The target is hydroxymethylglutaryl-CoA reductase from Thermotogales, or possibly a single domain of it. The site is a largely nonpolar patch formed by the start of the chain, the helix that follows and two further loops. All structures and binding outcomes here are computed, and none is measured.

Target sequence: MILPDGVAKKLVKSISQDDEGLKFELTNPLMNVTIRGMERISIDENPIDKKNVILRFENMEKDLGKIEDEGGMKFKVGSTVEVVLRGWKIDSGDHTMKFTILTKEFGRIDMKVPLKI

Starting minibinder, 82 residues: SQEELDAANMAELERAQVEIIKAIFRFLNDPDPSEELEEEVRSKRRAFLAAYEKVKDLGDPRVDNIAEVVGFLLELVEKKKQ

Predicted starting complex, target first:
Amino acid sequence: MILPDGVAKKLVKSISQDDEGLKFELTNPLMNVTIRGMERISIDENPIDKKNVILRFENMEKDLGKIEDEGGMKFKVGSTVEVVLRGWKIDSGDHTMKFTILTKEFGRIDMKVPLKI
Amino acid sequence: SQEELDAANMAELERAQVEIIKAIFRFLNDPDPSEELEEEVRSKRRAFLAAYEKVKDLGDPRVDNIAEVVGFLLELVEKKKQ
Repeated sequence: MILPDGVAKKLVKSISQDDEGLKFELTNPLMNVTIRGMERISIDENPIDKKNVILRFENMEKDLGKIEDEGGMKFKVGSTVEVVLRGWKIDSGDHTMKFTILTKEFGRIDMKVPLKI
Repeated sequence: SQEELDAANMAELERAQVEIIKAIFRFLNDPDPSEELEEEVRSKRRAFLAAYEKVKDLGDPRVDNIAEVVGFLLELVEKKKQ
């Protein structure tokens, strides 16, 4: 199912980039969910290897593969996760990021997020 | 027991929350929503409100948070109808 644009704007916040890569924050605006994985991550139709995706929360850091191996991650309403796309840099201007979150409660959620650098 | 009844009523509210969110997302994502989609939102709203009535006075902070989120999503539905 597709996340509506009005909800997606509340989900993704605080976009930046540095020598580590492109970073953004996900803030859960809906309800408690269990994230089982992420897939089909792309910016402007350029795919991003899942091995380069790091999630940071509660002063901990995990790559995406580790979360999937551990059977998922609780993402509580109102909490925030920082996502790091290692080695990824984009030009200033308007971009579109797409990804799919695999959840226990809703199944697959497809997201289309405008980015402005 | 009252504890078992309260837990069952909270579980019903949480299930009703998932169902109304799904219906709202189907409505919001359709560029020209059908009467069937509108009726689905109304039907799930009724079920959500019935579940909410059973727990609204428990003092559980989850209930207030759930009501706020569902209220926000229903406002998006009403704005699209305008």

Binder helix 1 supplies most of the starting interface. Its Q17, V18, I21 and K22 together cover target M31 and F106, while F25 sits among target M1, L3, P4 and L30. Binder L28 rests on target P4, and N29 hydrogen-bonds to the backbone of target I2. From helix 3, V69 and L73 meet target L30, and F72 lies against target K10. Each trial is built on and compared with the template, the best design up to that point.

Trial 1, V18L+N29L, scores far below the starting design. In the template, binder V18 touches target M31 and F106, and N29 bonds to the target backbone. A leucine side chain cannot make that bond, but the variant has no reliable placement, and this trial cannot separate the two substitutions.

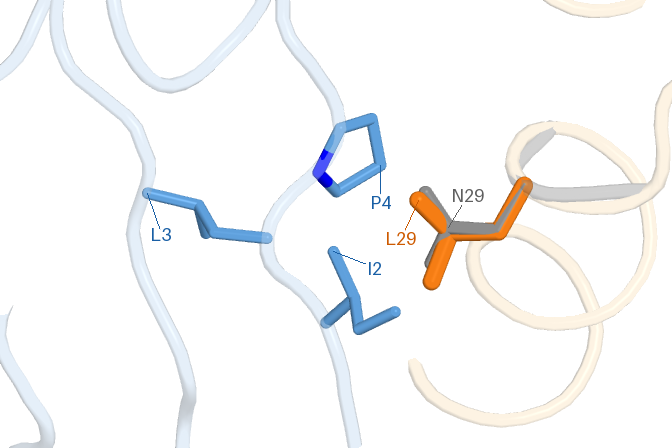
N29L overlaid on the template's pose, with the old side chain gray, the new one orange and target I2, L3 and P4 blue. Dashes in these pictures mark polar contacts in a single prediction; some don't hold up in repeat predictions, and the text doesn't count them.

Trial 2 makes N29E, and predicted affinity falls sharply. The neutral amide that bonds to target I2 becomes a longer, negatively charged side chain. The complex is too uncertain to show where the glutamate goes, so the cause stays open.

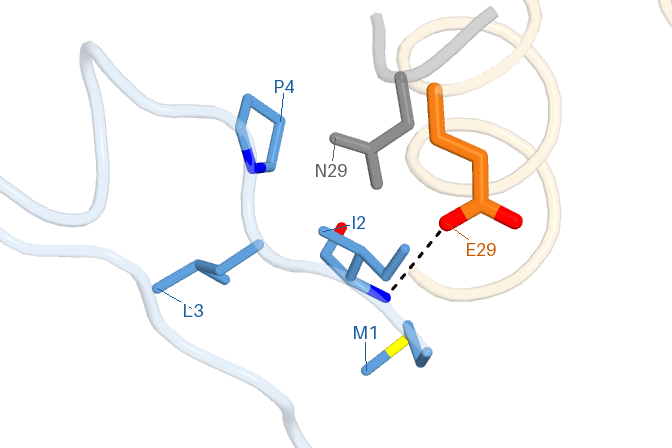
N29E beside target M1, I2, L3 and P4.

With I21W+K22Y in trial 3, predicted binding is much weaker. Both original residues lean on target F106, and I21 also meets target M31. Two large rings may crowd this stretch of helix 1, though no dependable structure emerges to confirm that or to single out either one.

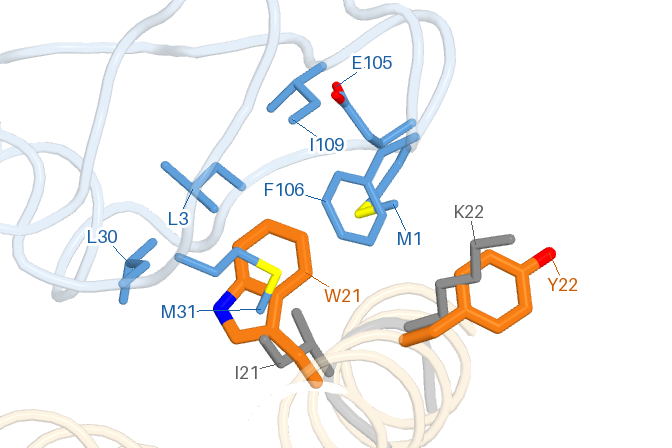
I21W+K22Y with target residues including M1, M31, E105 and F106.

In trial 4, F72W is predicted to strengthen binding. On helix 3, the tryptophan keeps the contact with target K10 and extends to target V7, which binder F25 now touches as well. The broader ring probably buries more nonpolar surface on the target helix. This variant becomes the template.

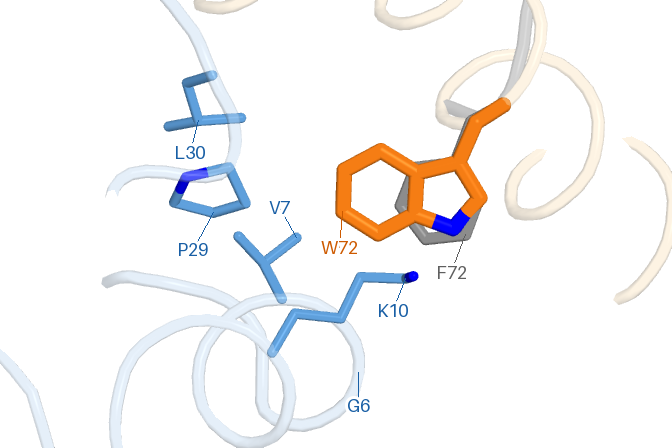
F72W near target G6, V7, K10, P29 and L30.

Trial 5 takes V18L alone, and predicted affinity rises. Leucine retains valine's contacts with target M31 and F106 and adds target E105, plausibly through its longer reach. That points toward N29L as the liability in trial 1, although the templates differ. The template now carries V18L+F72W.

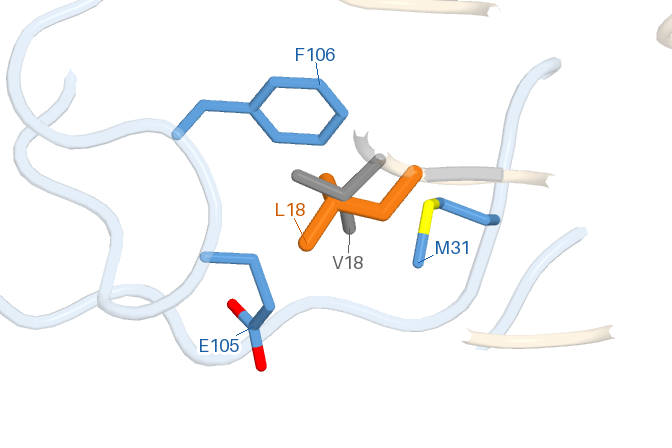
V18L with target M31, E105 and F106.

K22Y, in trial 6, scores far below the template. The lysine lies against target F106; tyrosine keeps that contact, hydrogen-bonds to the same residue's backbone and reaches target M1. These added contacts do not explain the decline.

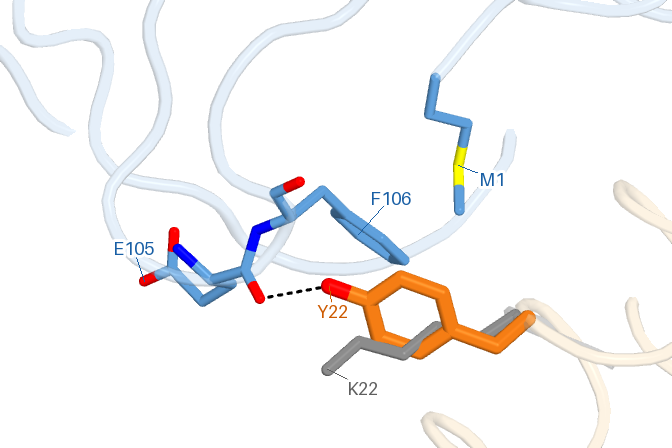
K22Y beside target M1, E105 and F106.

Trial 7 introduces Q17F, which is predicted to weaken binding greatly. In the current template, the glutamine touches target M31 and hydrogen-bonds to the backbone of target L30. Phenylalanine touches both but cannot form the bond. Binder N29 gains target P4, yet binder L18 and I21 lose target M31, and K22 loses target F106. The ring seems to unseat its neighbors.

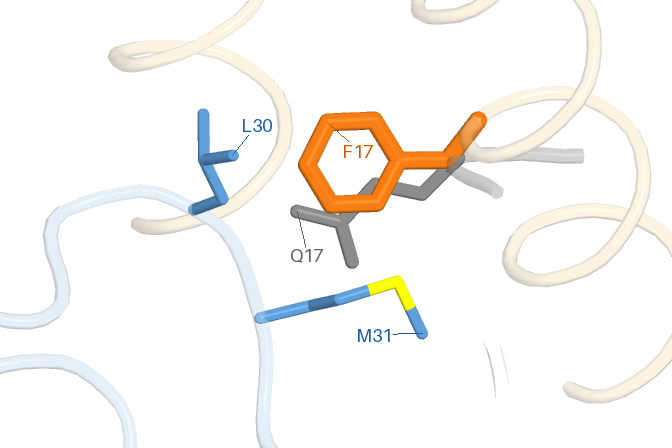
Q17F next to target L30 and M31.

Trial 8, L28H, leaves predicted binding about the same. Histidine rests on target P4 just as leucine does, suggesting that a more polar ring can also cover the proline. The template keeps L28.

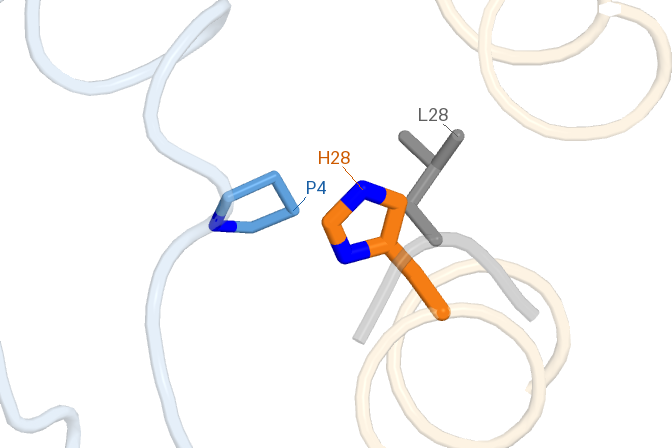
L28H with target P4.

The L73F variant of trial 9 is predicted to bind much more weakly. Leucine meets target L30, whereas phenylalanine finds no lasting partner on the target. Binder F25 trades target P4 and V7 for F106, binder W72 gains target L30, and binder I21 loses target M31. The bulkier residue apparently disturbs the fit of both helices.

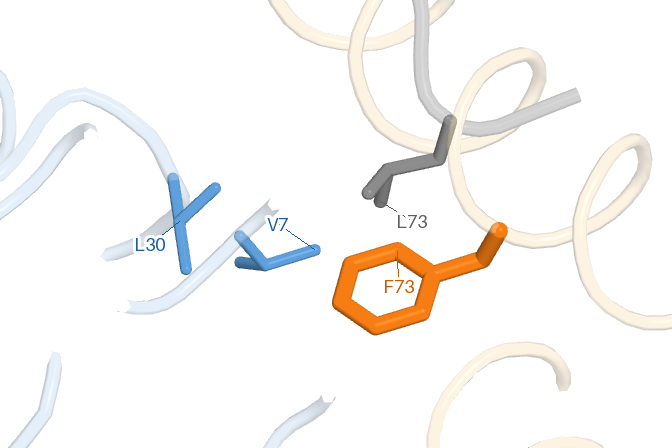
L73F near target V7 and L30.

In trial 10, F25M scores below the template. Methionine still reaches target M1, P4, V7 and L30 but lets go of L3. A slim, flexible chain likely fills this nonpolar cluster less completely than a flat aromatic ring.

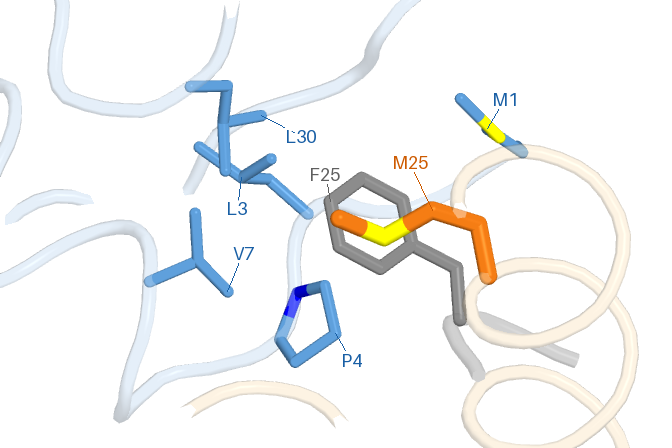
F25M among target M1, L3, P4, V7 and L30.

Trial 11 combines L18Y+F25V, and predicted affinity falls steeply. The residue facing target M31, E105 and F106 grows, while the one in the cluster around target L3 shrinks. Either crowding or lost packing could be responsible, and the binder cannot be placed with confidence.

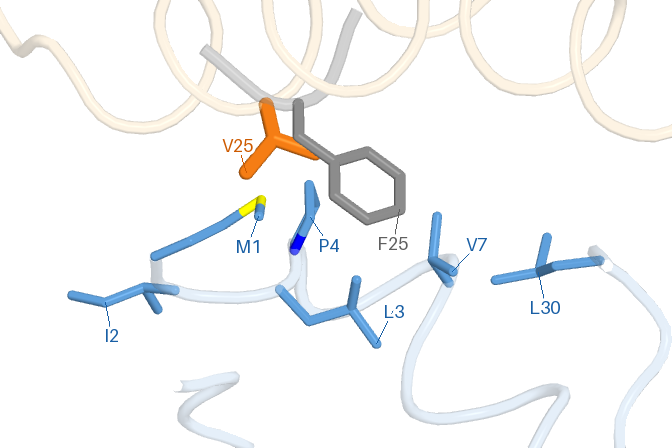
F25V with target M1, I2, L3, P4, V7 and L30.

Predicted binding is weaker with F25L in trial 12. Leucine holds target M1 and P4 and picks up F106, but gives up L3, V7 and L30. Binder N29 also shifts its packing from target I2 to M1. Hydrophobic character alone appears insufficient here without phenylalanine's size and shape.

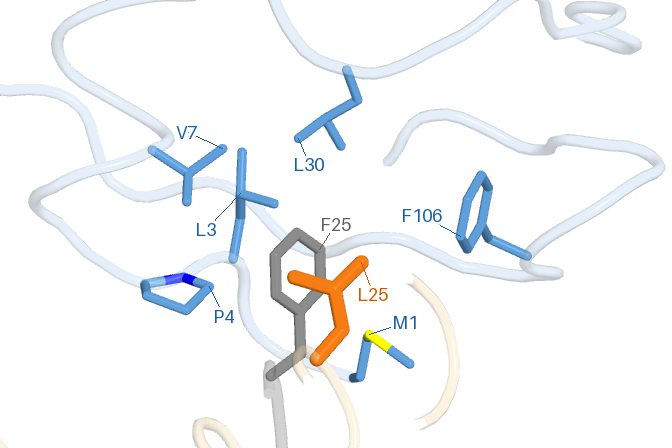
F25L among target M1, L3, P4, V7, L30 and F106.

Trial 13, W72D, is predicted to weaken binding. Tryptophan spans target V7 and K10, while aspartate keeps no consistent contact. An acid could in principle pair with the lysine, but this short side chain seems to surrender the ring's packing for nothing in return.

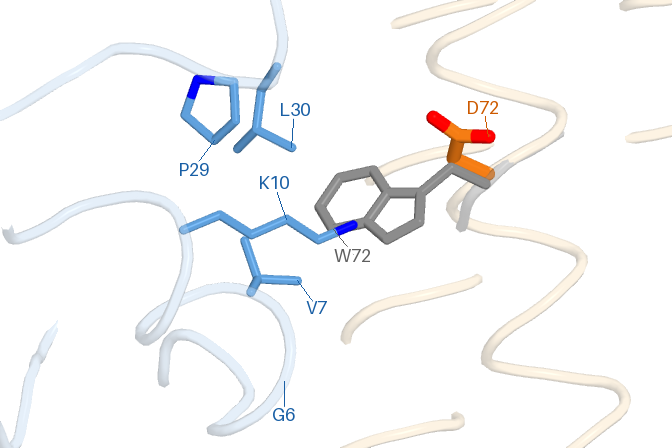
W72D near target G6, V7, K10, P29 and L30.

Trial 14 makes F25G and scores far below the template. Glycine removes the whole side chain that bridges target M1, L3, P4, V7 and L30, and it may also loosen helix 1. No trustworthy bound arrangement remains, consistent with the ring serving as an anchor.

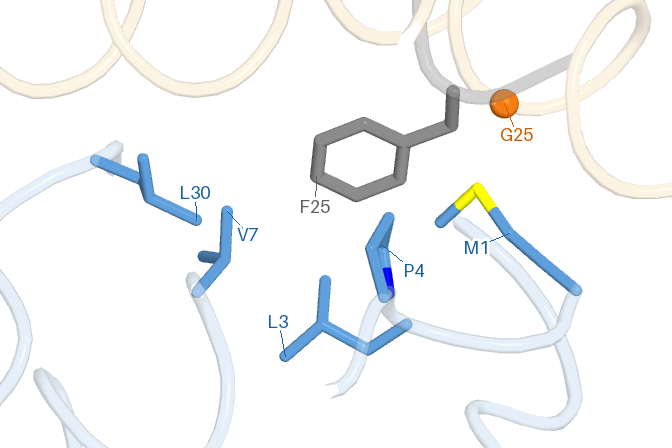
F25G with target M1, L3, P4, V7 and L30.

With N29D in trial 15, predicted affinity falls a long way. Asparagine both touches target I2 and bonds to its backbone; aspartate only grazes it. The two are nearly the same size, so the likely problem is that a carboxylate on so short a side chain cannot reproduce the amide's bond.

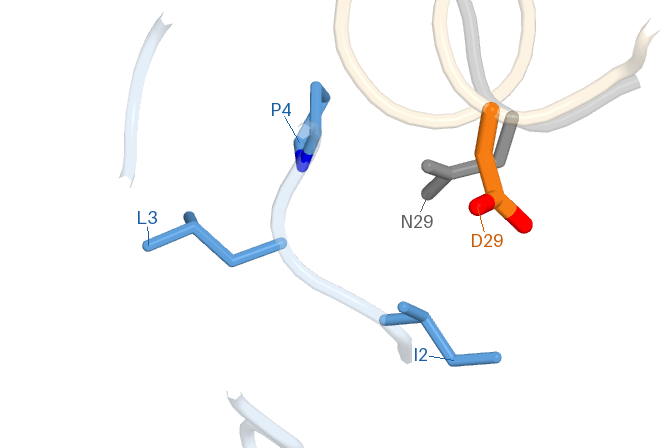
N29D beside target I2, L3 and P4.

The trial 16 variant, K22E+N29Y, is predicted to bind far more weakly. It reverses a charge next to target F106, near the acidic E105, and replaces the amide at target I2 with a large ring. Charge repulsion and a lost hydrogen bond are both plausible, but the modelled complex is too uncertain to tell.

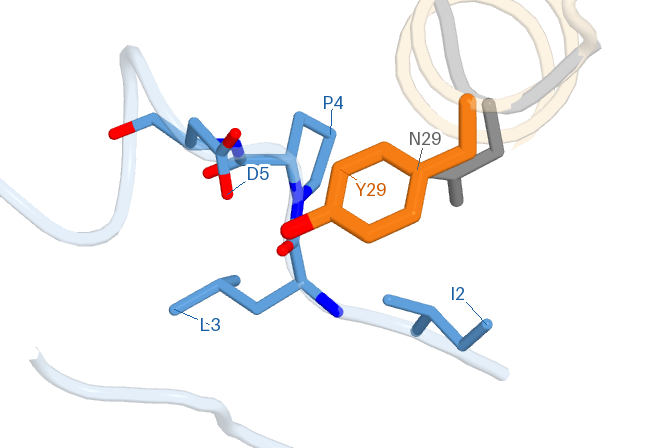
N29Y overlaid on the template's pose, with target I2, L3, P4 and D5.

In trial 17, W72E scores below the template. Glutamate loses target V7 and only brushes K10. Together with the aspartate result, this suggests that covering the valine and the lysine's hydrocarbon stem matters more than offering an opposite charge.

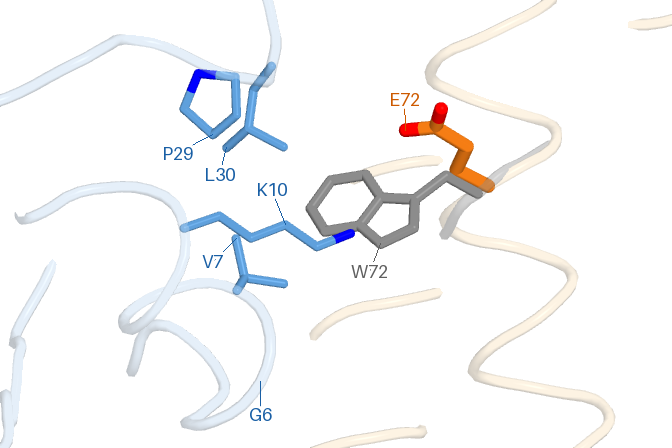
W72E near target G6, V7, K10, P29 and L30.

Trial 18 combines N29E+L76M, and predicted binding is stronger. On helix 3, L76 only skims target G6 and V7, whereas methionine settles against V7. Binder E29 hydrogen-bonds to the backbone of target I2 without asparagine's packing, and binder K22 gains a bond to the backbone of target E105. N29E alone scores far lower in trial 2, so its effect may depend on M76 or the earlier substitutions, or M76 may outweigh it. L76M is not tested alone, so neither can take the credit. Both enter the template.

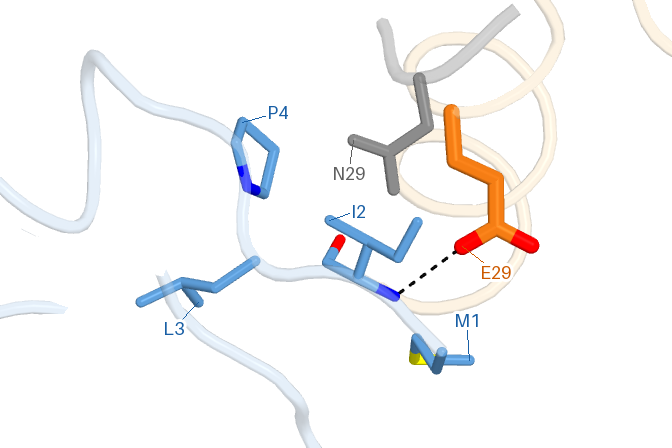
N29E with target M1, I2, L3 and P4.

Trial 19, L28D+R45H, is predicted to weaken binding severely. Aspartate puts a charge where leucine covers target P4, while R45, on binder helix 2, has no regular contact with the target. Losing the cover on the proline is a plausible cause, but an effect of R45H on the binder's fold cannot be excluded, and the variant yields no credible complex.

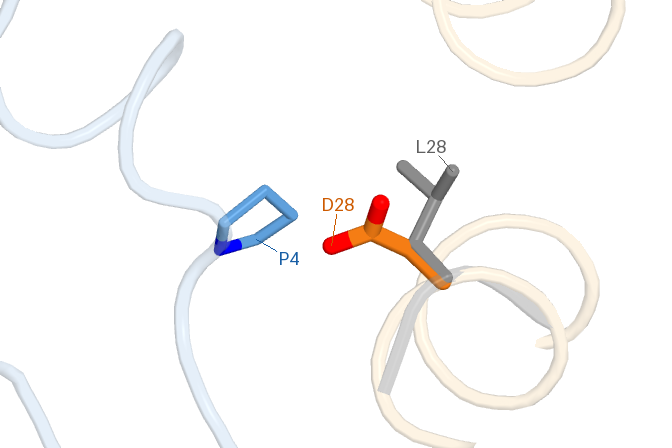
L28D overlaid on the template's pose, beside target P4.

The best design is the template from trial 18, V18L+N29E+F72W+L76M. It scores far above the starting design, and its interface is predicted with confidence.

Final sequence: SQEELDAANMAELERAQLEIIKAIFRFLEDPDPSEELEEEVRSKRRAFLAAYEKVKDLGDPRVDNIAEVVGWLLEMVEKKKQ

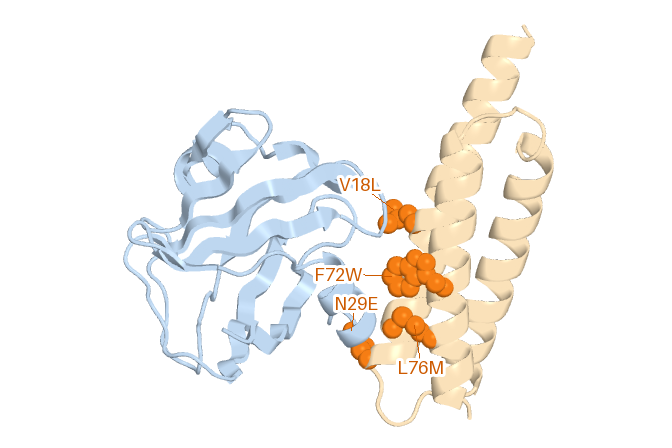
The final complex, with the target pale blue, the binder pale orange and the side chains of V18L+N29E+F72W+L76M as orange spheres.

The predictions favor a binder that covers this target's nonpolar patch with closely fitted side chains from two helices. On helix 1, position 25 prefers phenylalanine, set among target M1, L3, P4 and L30; methionine and leucine score lower, and glycine far lower. Leucine is favored over valine at position 18, where it joins binder I21 over target M31 and F106. Position 28 accepts leucine or histidine against target P4. On helix 3, the preferred arrangement has tryptophan at 72 across target V7 and K10, and leucine at 73 with the unvaried V69 on target L30. Methionine at 76 meets target V7, with support only in combination with E29.

Around this core, the predictions favor polar side chains able to reach the target backbone: glutamine at 17, lysine at 22, and at 29 either asparagine or, in the final combination only, glutamate. They argue against phenylalanine at 17 or 73, tyrosine at 22, aspartate at 29 and either acid at 72. Extra bulk is no general route to tighter predicted binding: it helps as L18 and W72, which reach more of the target while leaving their neighbors' contacts in place.